# Swapping antibody residues against a fungal glutathione peroxidase

The target is a protein from Agaricomycetes, annotated as a glutathione peroxidase. The site is a loop and the lysine-rich helix that follows it.

Target sequence: MTRADIKERVDKIIEENKVAVFSKSYCPYCMKAKKLLQNNYSDVQTTVLELDTENDGAQIQDYLQEKSGQRTVPNIFIGQKHIGGSSDLADLENEGKLKALMA

The binder is an antibody Fv, with heavy (HC) and light (LC) chains each numbered sequentially. Residues without a chain label belong to the target.

Starting Fv: VH: EVKLVESGGGLVQPGGSLTLSCATSGFTFDDYLMYWVRQTPEKRLEWVAYIWPLGDEIYYSDAVKGRFTISRDNAKNTLFLQMSRLKSEDTAVYYCARGYGAALDYWGQGTSVTVSS VL: DVVMTQTPLSLPVSLGDQASISCRSSQSVPTNFFFNTLHWYLQKPGQSPKLLIYKISDRFSGVPDRFSGSGSGTDFTLKISRVEAEDLGVYFCSQSNSDFTFTFGGGTKLEIK

Co-folded model of the target and the binder:
Amino acid sequence: MTRADIKERVDKIIEENKVAVFSKSYCPYCMKAKKLLQNNYSDVQTTVLELDTENDGAQIQDYLQEKSGQRTVPNIFIGQKHIGGSSDLADLENEGKLKALMA
Amino acid sequence: EVKLVESGGGLVQPGGSLTLSCATSGFTFDDYLMYWVRQTPEKRLEWVAYIWPLGDEIYYSDAVKGRFTISRDNAKNTLFLQMSRLKSEDTAVYYCARGYGAALDYWGQGTSVTVSS
Amino acid sequence: DVVMTQTPLSLPVSLGDQASISCRSSQSVPTNFFFNTLHWYLQKPGQSPKLLIYKISDRFSGVPDRFSGSGSGTDFTLKISRVEAEDLGVYFCSQSNSDFTFTFGGGTKLEIK
Repeated sequence: MTRADIKERVDKIIEENKVAVFSKSYCPYCMKAKKLLQNNYSDVQTTVLELDTENDGAQIQDYLQEKSGQRTVPNIFIGQKHIGGSSDLADLENEGKLKALMA
Repeated sequence: EVKLVESGGGLVQPGGSLTLSCATSGFTFDDYLMYWVRQTPEKRLEWVAYIWPLGDEIYYSDAVKGRFTISRDNAKNTLFLQMSRLKSEDTAVYYCARGYGAALDYWGQGTSVTVSS
Repeated sequence: DVVMTQTPLSLPVSLGDQASISCRSSQSVPTNFFFNTLHWYLQKPGQSPKLLIYKISDRFSGVPDRFSGSGSGTDFTLKISRVEAEDLGVYFCSQSNSDFTFTFGGGTKLEIK
């Protein structure tokens, strides 16, 4: 895929889903984030893209770095806003702020 | 090429101690959950302990909790299992294994531990 | 605790045959748990186990397409469409748990008639 195709795909995923998680299937911090979302927010429209199974996974990560300042996974967006990684998601949940972002 | 090489197994008497090592190469060691899994003489596979990539979370099966200590040295790409107060039921081949999501994608060749009087 | 039961315990085949191995879990995968899933491993004679199929049906890298996994609920199947000599050994199913732990089946030995 071209860089423009990568941008369009990633931006569409973020725009069309309340929660977008860019993930790697082997990453335990990605699994921790996905577990939190499933356990507490299973009714929220969520898309997970497993970058390690994508032919263009590294190029997607490069674009995510450009877009958000973060190349690492999990890379989480809620309501089109960049949340960060697993610890950022957990902090919001523990502070009681994550439910409001899902509304 | 991913490689996992266990060492340190042997024959030990009940109540004894033993430290296993797993030397790794061919991957970024500190990206992965690492496991010890054992295969009993009856050929049953049982998870023993696992440790998170940065060593910040550590978990043990009930069978070994309080007796075994898992650790990792990420600078040397090495996983360890310190075993103490060994029992005959700890007799097994001990494998080092790499976590791959909810599966174990690479296993070492194993090191044999026999606990016998 | 979850119990994984494999059948048959031994499966004699001729090279080129189809083979089918069953794995039954004592508990169904709850719809609300993220990581309750089933994997298959092959342990060849004198070797350690190797990942073959993960998440019920996904072939691990380098695994030939003659291997396929299927199933749901409590019943799972590994199929080999045309058995080759390198396929011989003991097959283990495994259920992974949401706490990153595993329960393994007792194994099925695939061997030549």

All structures were modelled, and each swap's effect was inferred from computation rather than measured. Each variant was built on, and compared with, the best design up to that point, called the template.

## HC Asp31→Glu

HC Asp31, in CDR-H1, only grazed Pro28. Assuming the binder acquires Glu here, the complex is predicted to be more stable, so this variant became the template.

HC Glu31 hydrogen-bonded to Tyr26, probably helped by its longer reach. HC Leu54 and HC Asp56 also engaged Tyr29, while LC Ser98 lost a backbone hydrogen bond to Lys35.

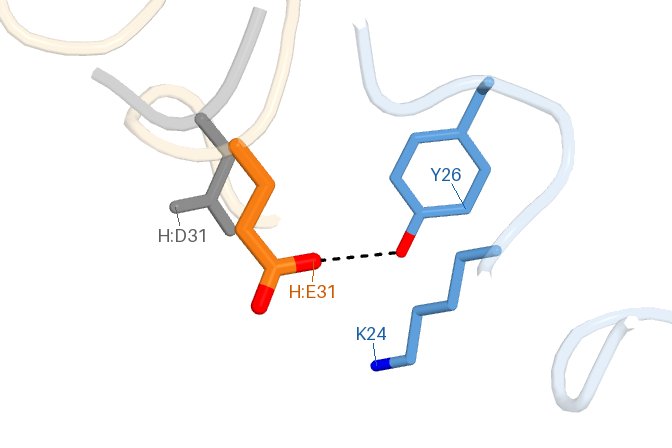
HC Asp31→Glu near Lys24 and Tyr26, with the old side chain gray, the new one orange and target residues blue. The close-ups each come from a single predicted structure, whose polar contacts are dashed; some don't hold up in repeat predictions, and the text doesn't count them.

## HC Gly101→Lys

HC Gly101, in CDR-H3, lay lightly against Ser25, Tyr26 and Met31. Lys was predicted to be unfavorable for binding and was dropped.

The variant could not be placed reliably. A long, charged side chain may not fit where the backbone runs so close to the target.

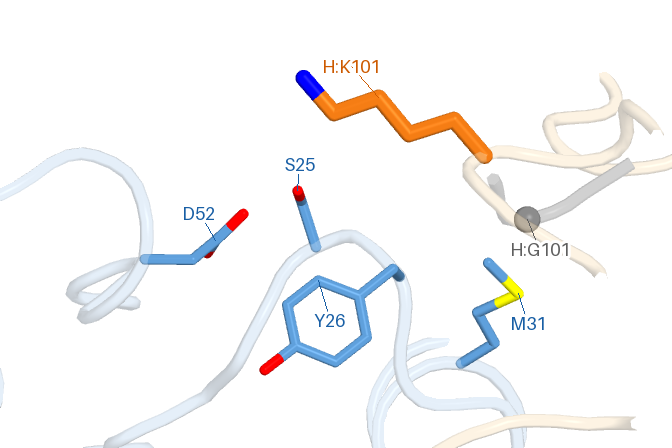
HC Gly101→Lys with Ser25, Tyr26, Met31 and Asp52.

## LC Ser98→Asp

LC Ser98, in CDR-L3, made a hydrogen bond to Lys35 in the template. Binding was modelled for Asp, which helped, and the swap was kept.

LC Asp98 rested against Lys35 and formed a salt bridge with it. A carboxylate likely suits that lysine better than a neutral hydroxyl does.

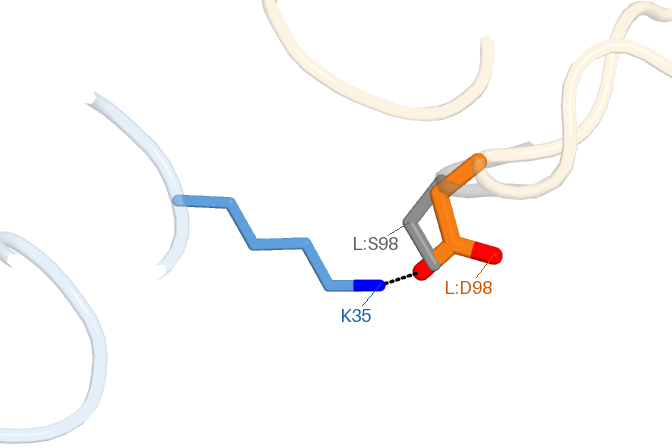
LC Ser98→Asp beside Lys35.

## HC Leu33→Ile / LC Phe100→Leu

HC Leu33 (CDR-H1) sat against Pro28, and LC Phe100 (CDR-L3) covered Pro28 and Met31. Here's the takeaway for the pair: predicted binding deteriorated, and neither swap was retained.

HC Ile33 only brushed Pro28 and LC Leu100 had no lasting contact, although LC Phe34 picked up Lys35 and Gln38. Poorer coverage of the nonpolar patch is the likely cause, but the blame can't be divided between the swaps.

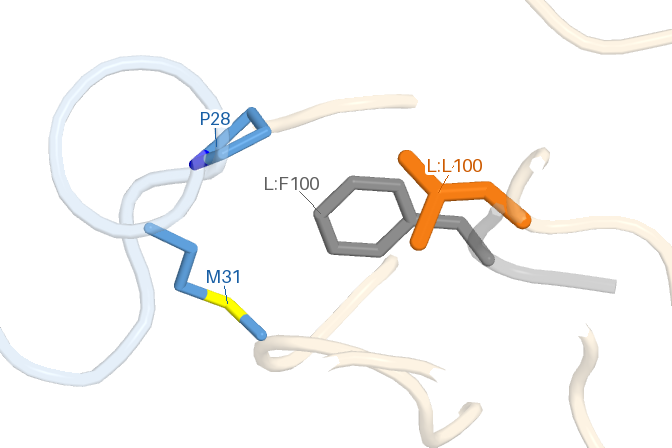
LC Phe100→Leu with Pro28 and Met31.

## HC Trp52→Arg

HC Trp52, in CDR-H2, lay across Pro28, Tyr29 and Lys32. With Arg in its place, the complex was expected to be far less stable, so Trp stayed.

No dependable binding geometry emerged. Losing the broad indole surface probably mattered, and a positive charge near Lys32 may have added to the cost.

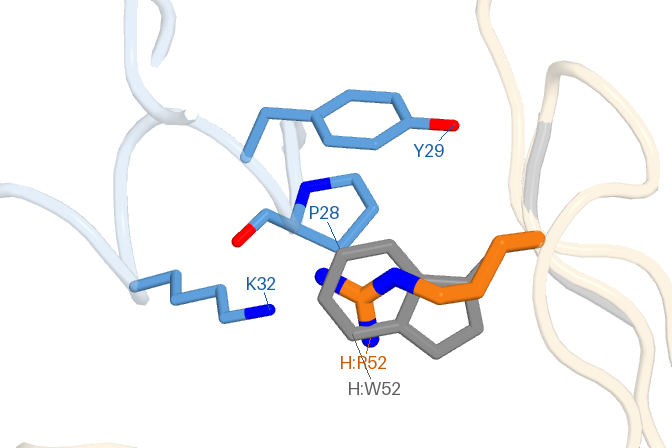
HC Trp52→Arg laid onto the template's pose, with Pro28, Tyr29 and Lys32.

## HC Ala102→Leu / LC Phe34→Glu

HC Ala102 (CDR-H3) had no persistent target contact, while LC Phe34 (CDR-L1) leaned on Lys34. The pair was computed to be favorable for binding and went into the template.

HC Leu102 reached Met31, a natural nonpolar partner. LC Glu34 formed a salt bridge with Lys34 despite the like charge of nearby Glu50, and LC Phe35 also settled against Lys34. Either swap could have supplied the gain.

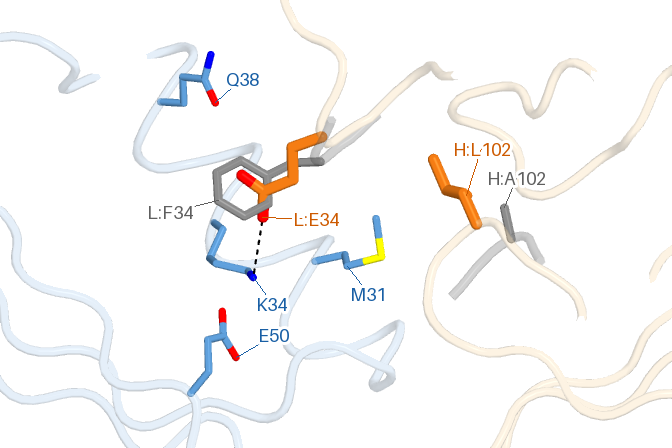
HC Ala102→Leu / LC Phe34→Glu with Met31, Lys34, Gln38 and Glu50.

## HC Tyr32→Arg / HC Tyr100→Phe

Both tyrosines, in CDR-H1 and CDR-H3 respectively, pressed against Tyr26, and HC Tyr100 also hydrogen-bonded to Ser25 and Asp52. Binding was evaluated for the double swap, which hurt it badly in the prediction. The template was unchanged.

Both replacements still contacted Tyr26, but Phe has no hydroxyl and those hydrogen bonds vanished. That loss is a plausible cause, as is the new charge on HC Arg32.

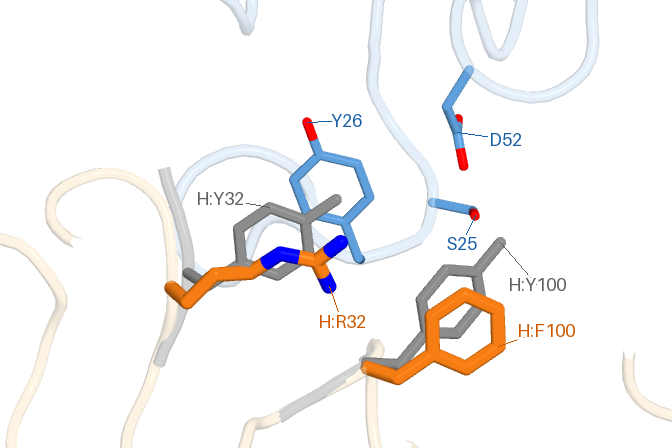
HC Tyr32→Arg / HC Tyr100→Phe with Ser25, Tyr26 and Asp52.

## HC Gly99→Asn

HC Gly99, in CDR-H3, made no consistent contact with the target. The takeaway for Asn was that predicted binding declined, so Gly remained.

HC Asn99 just skimmed Tyr26. Meanwhile, HC Tyr100 lost its hydrogen bond to Ser25, and HC Gly101 lost its backbone-to-backbone hydrogen bond with Tyr26. Glycine may permit a loop shape that a side chain disturbs.

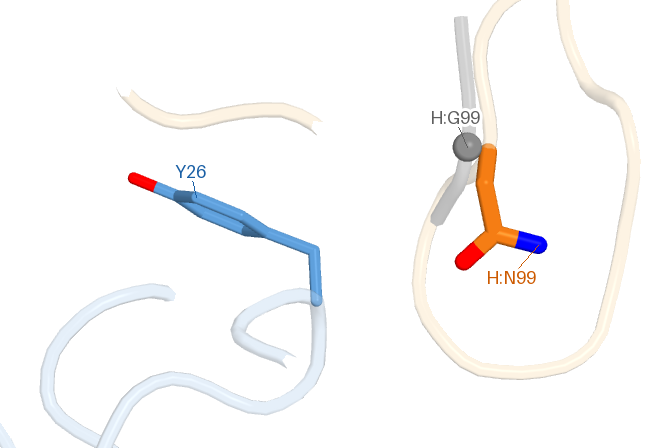
HC Gly99→Asn near Tyr26.

## HC Trp52→Val

This swap put a small, branched side chain where HC Trp52 spanned Pro28, Tyr29 and Lys32. Given Val, the modelled complex was much less stable, and the variant was discarded.

Again there was no trustworthy pose. Since uncharged Val also fared poorly, the shared problem was probably the missing aromatic surface.

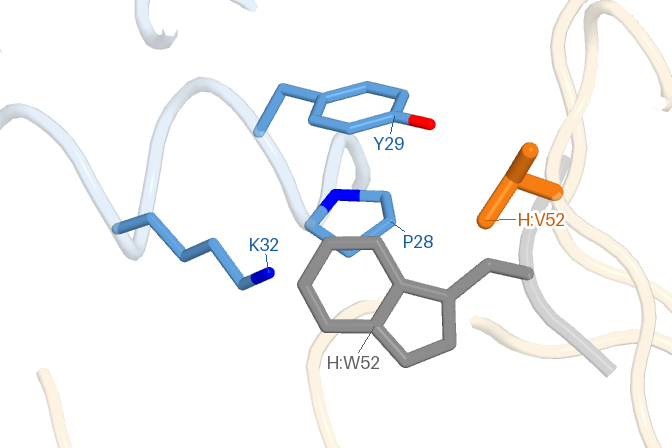
HC Trp52→Val with Pro28, Tyr29 and Lys32.

## HC Pro53→Phe

HC Pro53, in CDR-H2, nestled against Pro28 and Tyr29. Phe was predicted to be strongly unfavorable for binding and was not carried forward.

The variant's position on the target was uncertain, leaving no contacts to interpret. Phe may be too bulky here, or the loop may need proline's rigidity.

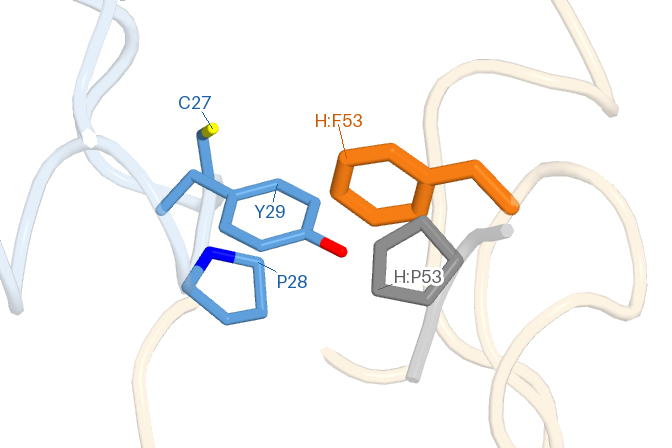
HC Pro53→Phe with Cys27, Pro28 and Tyr29.

## HC Ala103→Glu

HC Ala103, in CDR-H3, did not regularly touch the target. Binding was computed for Glu, which improved it, making this the new template.

HC Glu103 found no stable partner either. HC Trp52 even lost contact with Lys32, and HC Tyr100 its hydrogen bond to Ser25, so the contacts don't explain the gain.

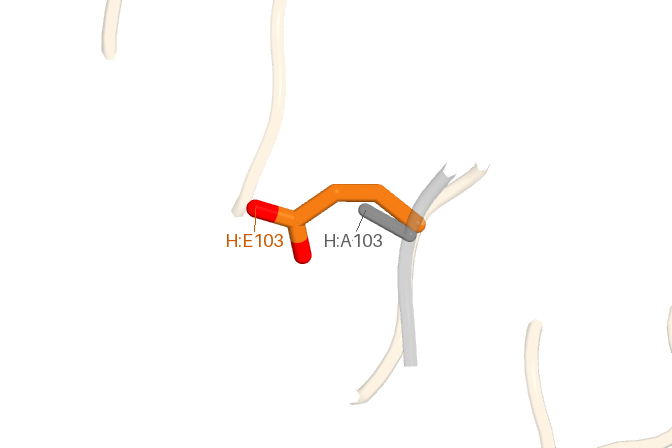
HC Ala103→Glu, with no target residue close enough to draw.

## HC Asp56→Asn

HC Asp56, in CDR-H2, lay against Tyr29 and hydrogen-bonded to it. The upshot for Asn was weaker predicted binding, and Asp was retained.

HC Asn56 kept the same contacts, so they offer no explanation. A carboxylate may accept the hydrogen bond more strongly, or better complement this lysine-rich surface.

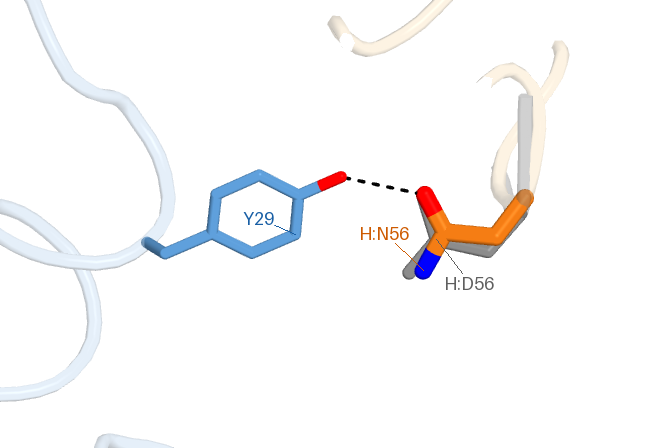
HC Asp56→Asn beside Tyr29.

## LC Glu34→Gln

LC Glu34 held a salt bridge with Lys34. With Gln instead, the complex was expected to be about as stable as before, and the template kept Glu.

The bridge disappeared, LC Gln34 made glancing contact with Met31 and Gln38, and HC Trp52 regained Lys32. The bridge therefore seems dispensable, which hints that HC Leu102 mattered in the earlier pair without proving it.

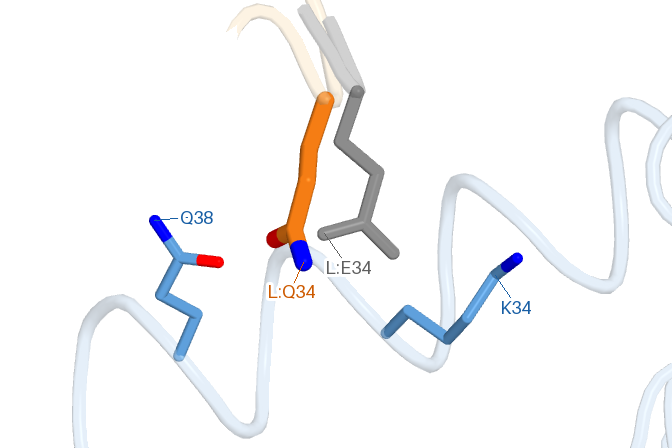
LC Glu34→Gln with Lys34 and Gln38.

## LC Phe102→Thr

LC Phe102, in CDR-L3, had no sustained contact with the target. Thr was predicted to be favorable for binding and was adopted.

LC Thr102 had none either, so direct contacts can't account for the result. A smaller residue might let the neighboring loops settle differently.

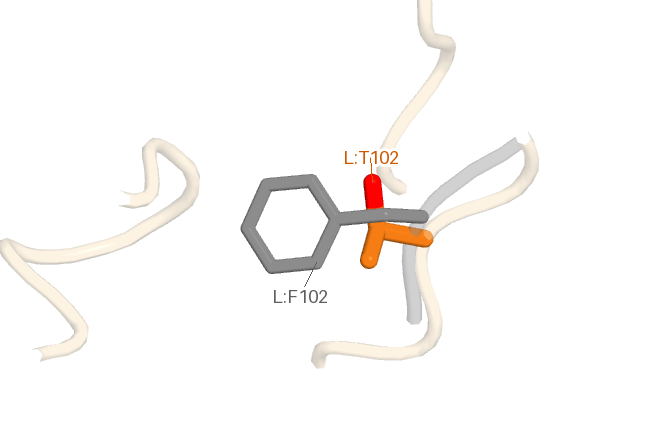
LC Phe102→Thr, with no target residue near enough to show.

## HC Leu54→Ile

HC Leu54, in CDR-H2, touched Tyr29 and hydrogen-bonded to it through the backbone. Binding was modelled for Ile, which neither helped nor hurt appreciably, so Leu stayed.

HC Ile54 lost the packing but preserved the backbone bond, suggesting that this side chain's exact shape matters little.

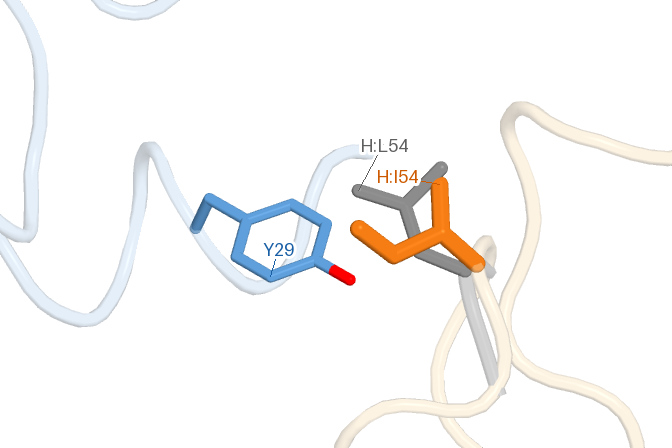
HC Leu54→Ile beside Tyr29.

## HC Tyr32→Met

HC Tyr32 rested on Tyr26. Here's the takeaway for Met: predicted binding held roughly steady, and the template kept Tyr.

HC Met32 covered Tyr26 too, so an aromatic ring appears optional. That tolerance doesn't necessarily extend to Arg, which was never tried alone.

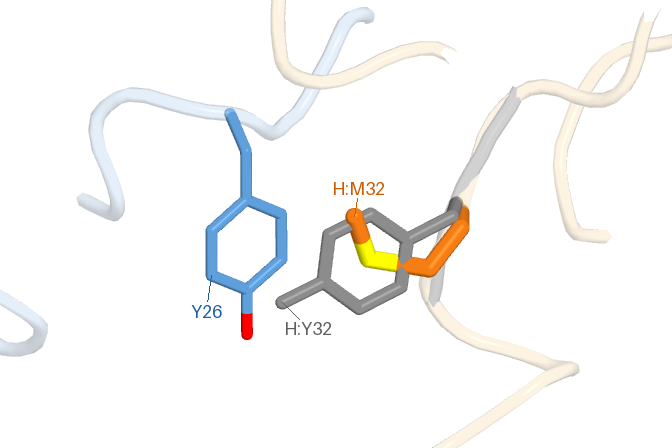
HC Tyr32→Met beside Tyr26.

## The resulting design

The best design overall carried HC Asp31→Glu / HC Ala102→Leu / HC Ala103→Glu / LC Phe34→Glu / LC Ser98→Asp / LC Phe102→Thr. Its predicted binding was far better than the starting Fv's, and its interface was modelled with confidence. In that model, HC Glu31 also formed a salt bridge with Lys24, and LC Asn32 hydrogen-bonded to Gln38.

Final Fv: VH: EVKLVESGGGLVQPGGSLTLSCATSGFTFDEYLMYWVRQTPEKRLEWVAYIWPLGDEIYYSDAVKGRFTISRDNAKNTLFLQMSRLKSEDTAVYYCARGYGLELDYWGQGTSVTVSS VL: DVVMTQTPLSLPVSLGDQASISCRSSQSVPTNFEFNTLHWYLQKPGQSPKLLIYKISDRFSGVPDRFSGSGSGTDFTLKISRVEAEDLGVYFCSQSNDDFTTTFGGGTKLEIK

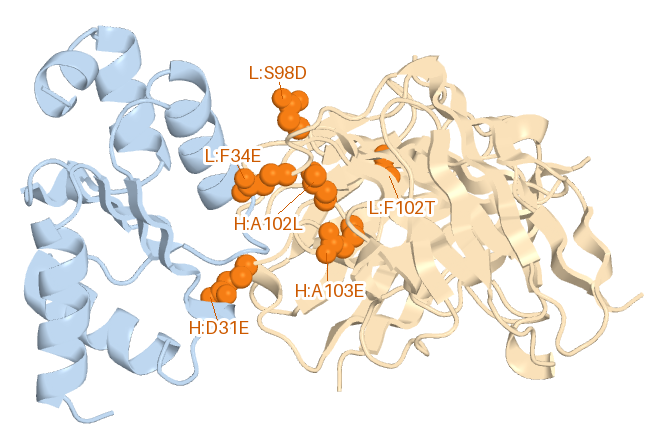
The whole final complex, with the target pale blue, the binder pale orange and side chains that differ from the start as orange spheres.

## What this target wants from a binder

The predictions favor close nonpolar coverage of Pro28, Tyr29 and Met31. Large, aromatic HC Trp52 and compact HC Pro53 had the clearest support. HC Leu33, HC Leu102 and LC Phe100 completed the patch, though they were only changed in pairs, and LC Phe35 lay along the helix untested.

Along the target's loop, the models favor glycines at HC 99 and 101, and probably Tyr at HC 100, whose hydroxyl reached Asp52. Around the edges they favor acids: HC Glu31 by Lys24 and Tyr26, HC Asp56 by Tyr29, and LC Asp98 by Lys35. HC Glu57 paired with Lys32 but was never varied. Glu at HC 103 and Thr at LC 102 were also preferred, for unclear reasons, while LC 34 tolerated Gln, HC 54 Ile and HC 32 Met.

The predictions argue against shrinking HC Trp52, enlarging HC Pro53 or the CDR-H3 glycines, and neutralizing HC Asp56. Added positive charge also looks risky: every variant that introduced Lys or Arg had worse predicted binding, although each changed shape as well as charge.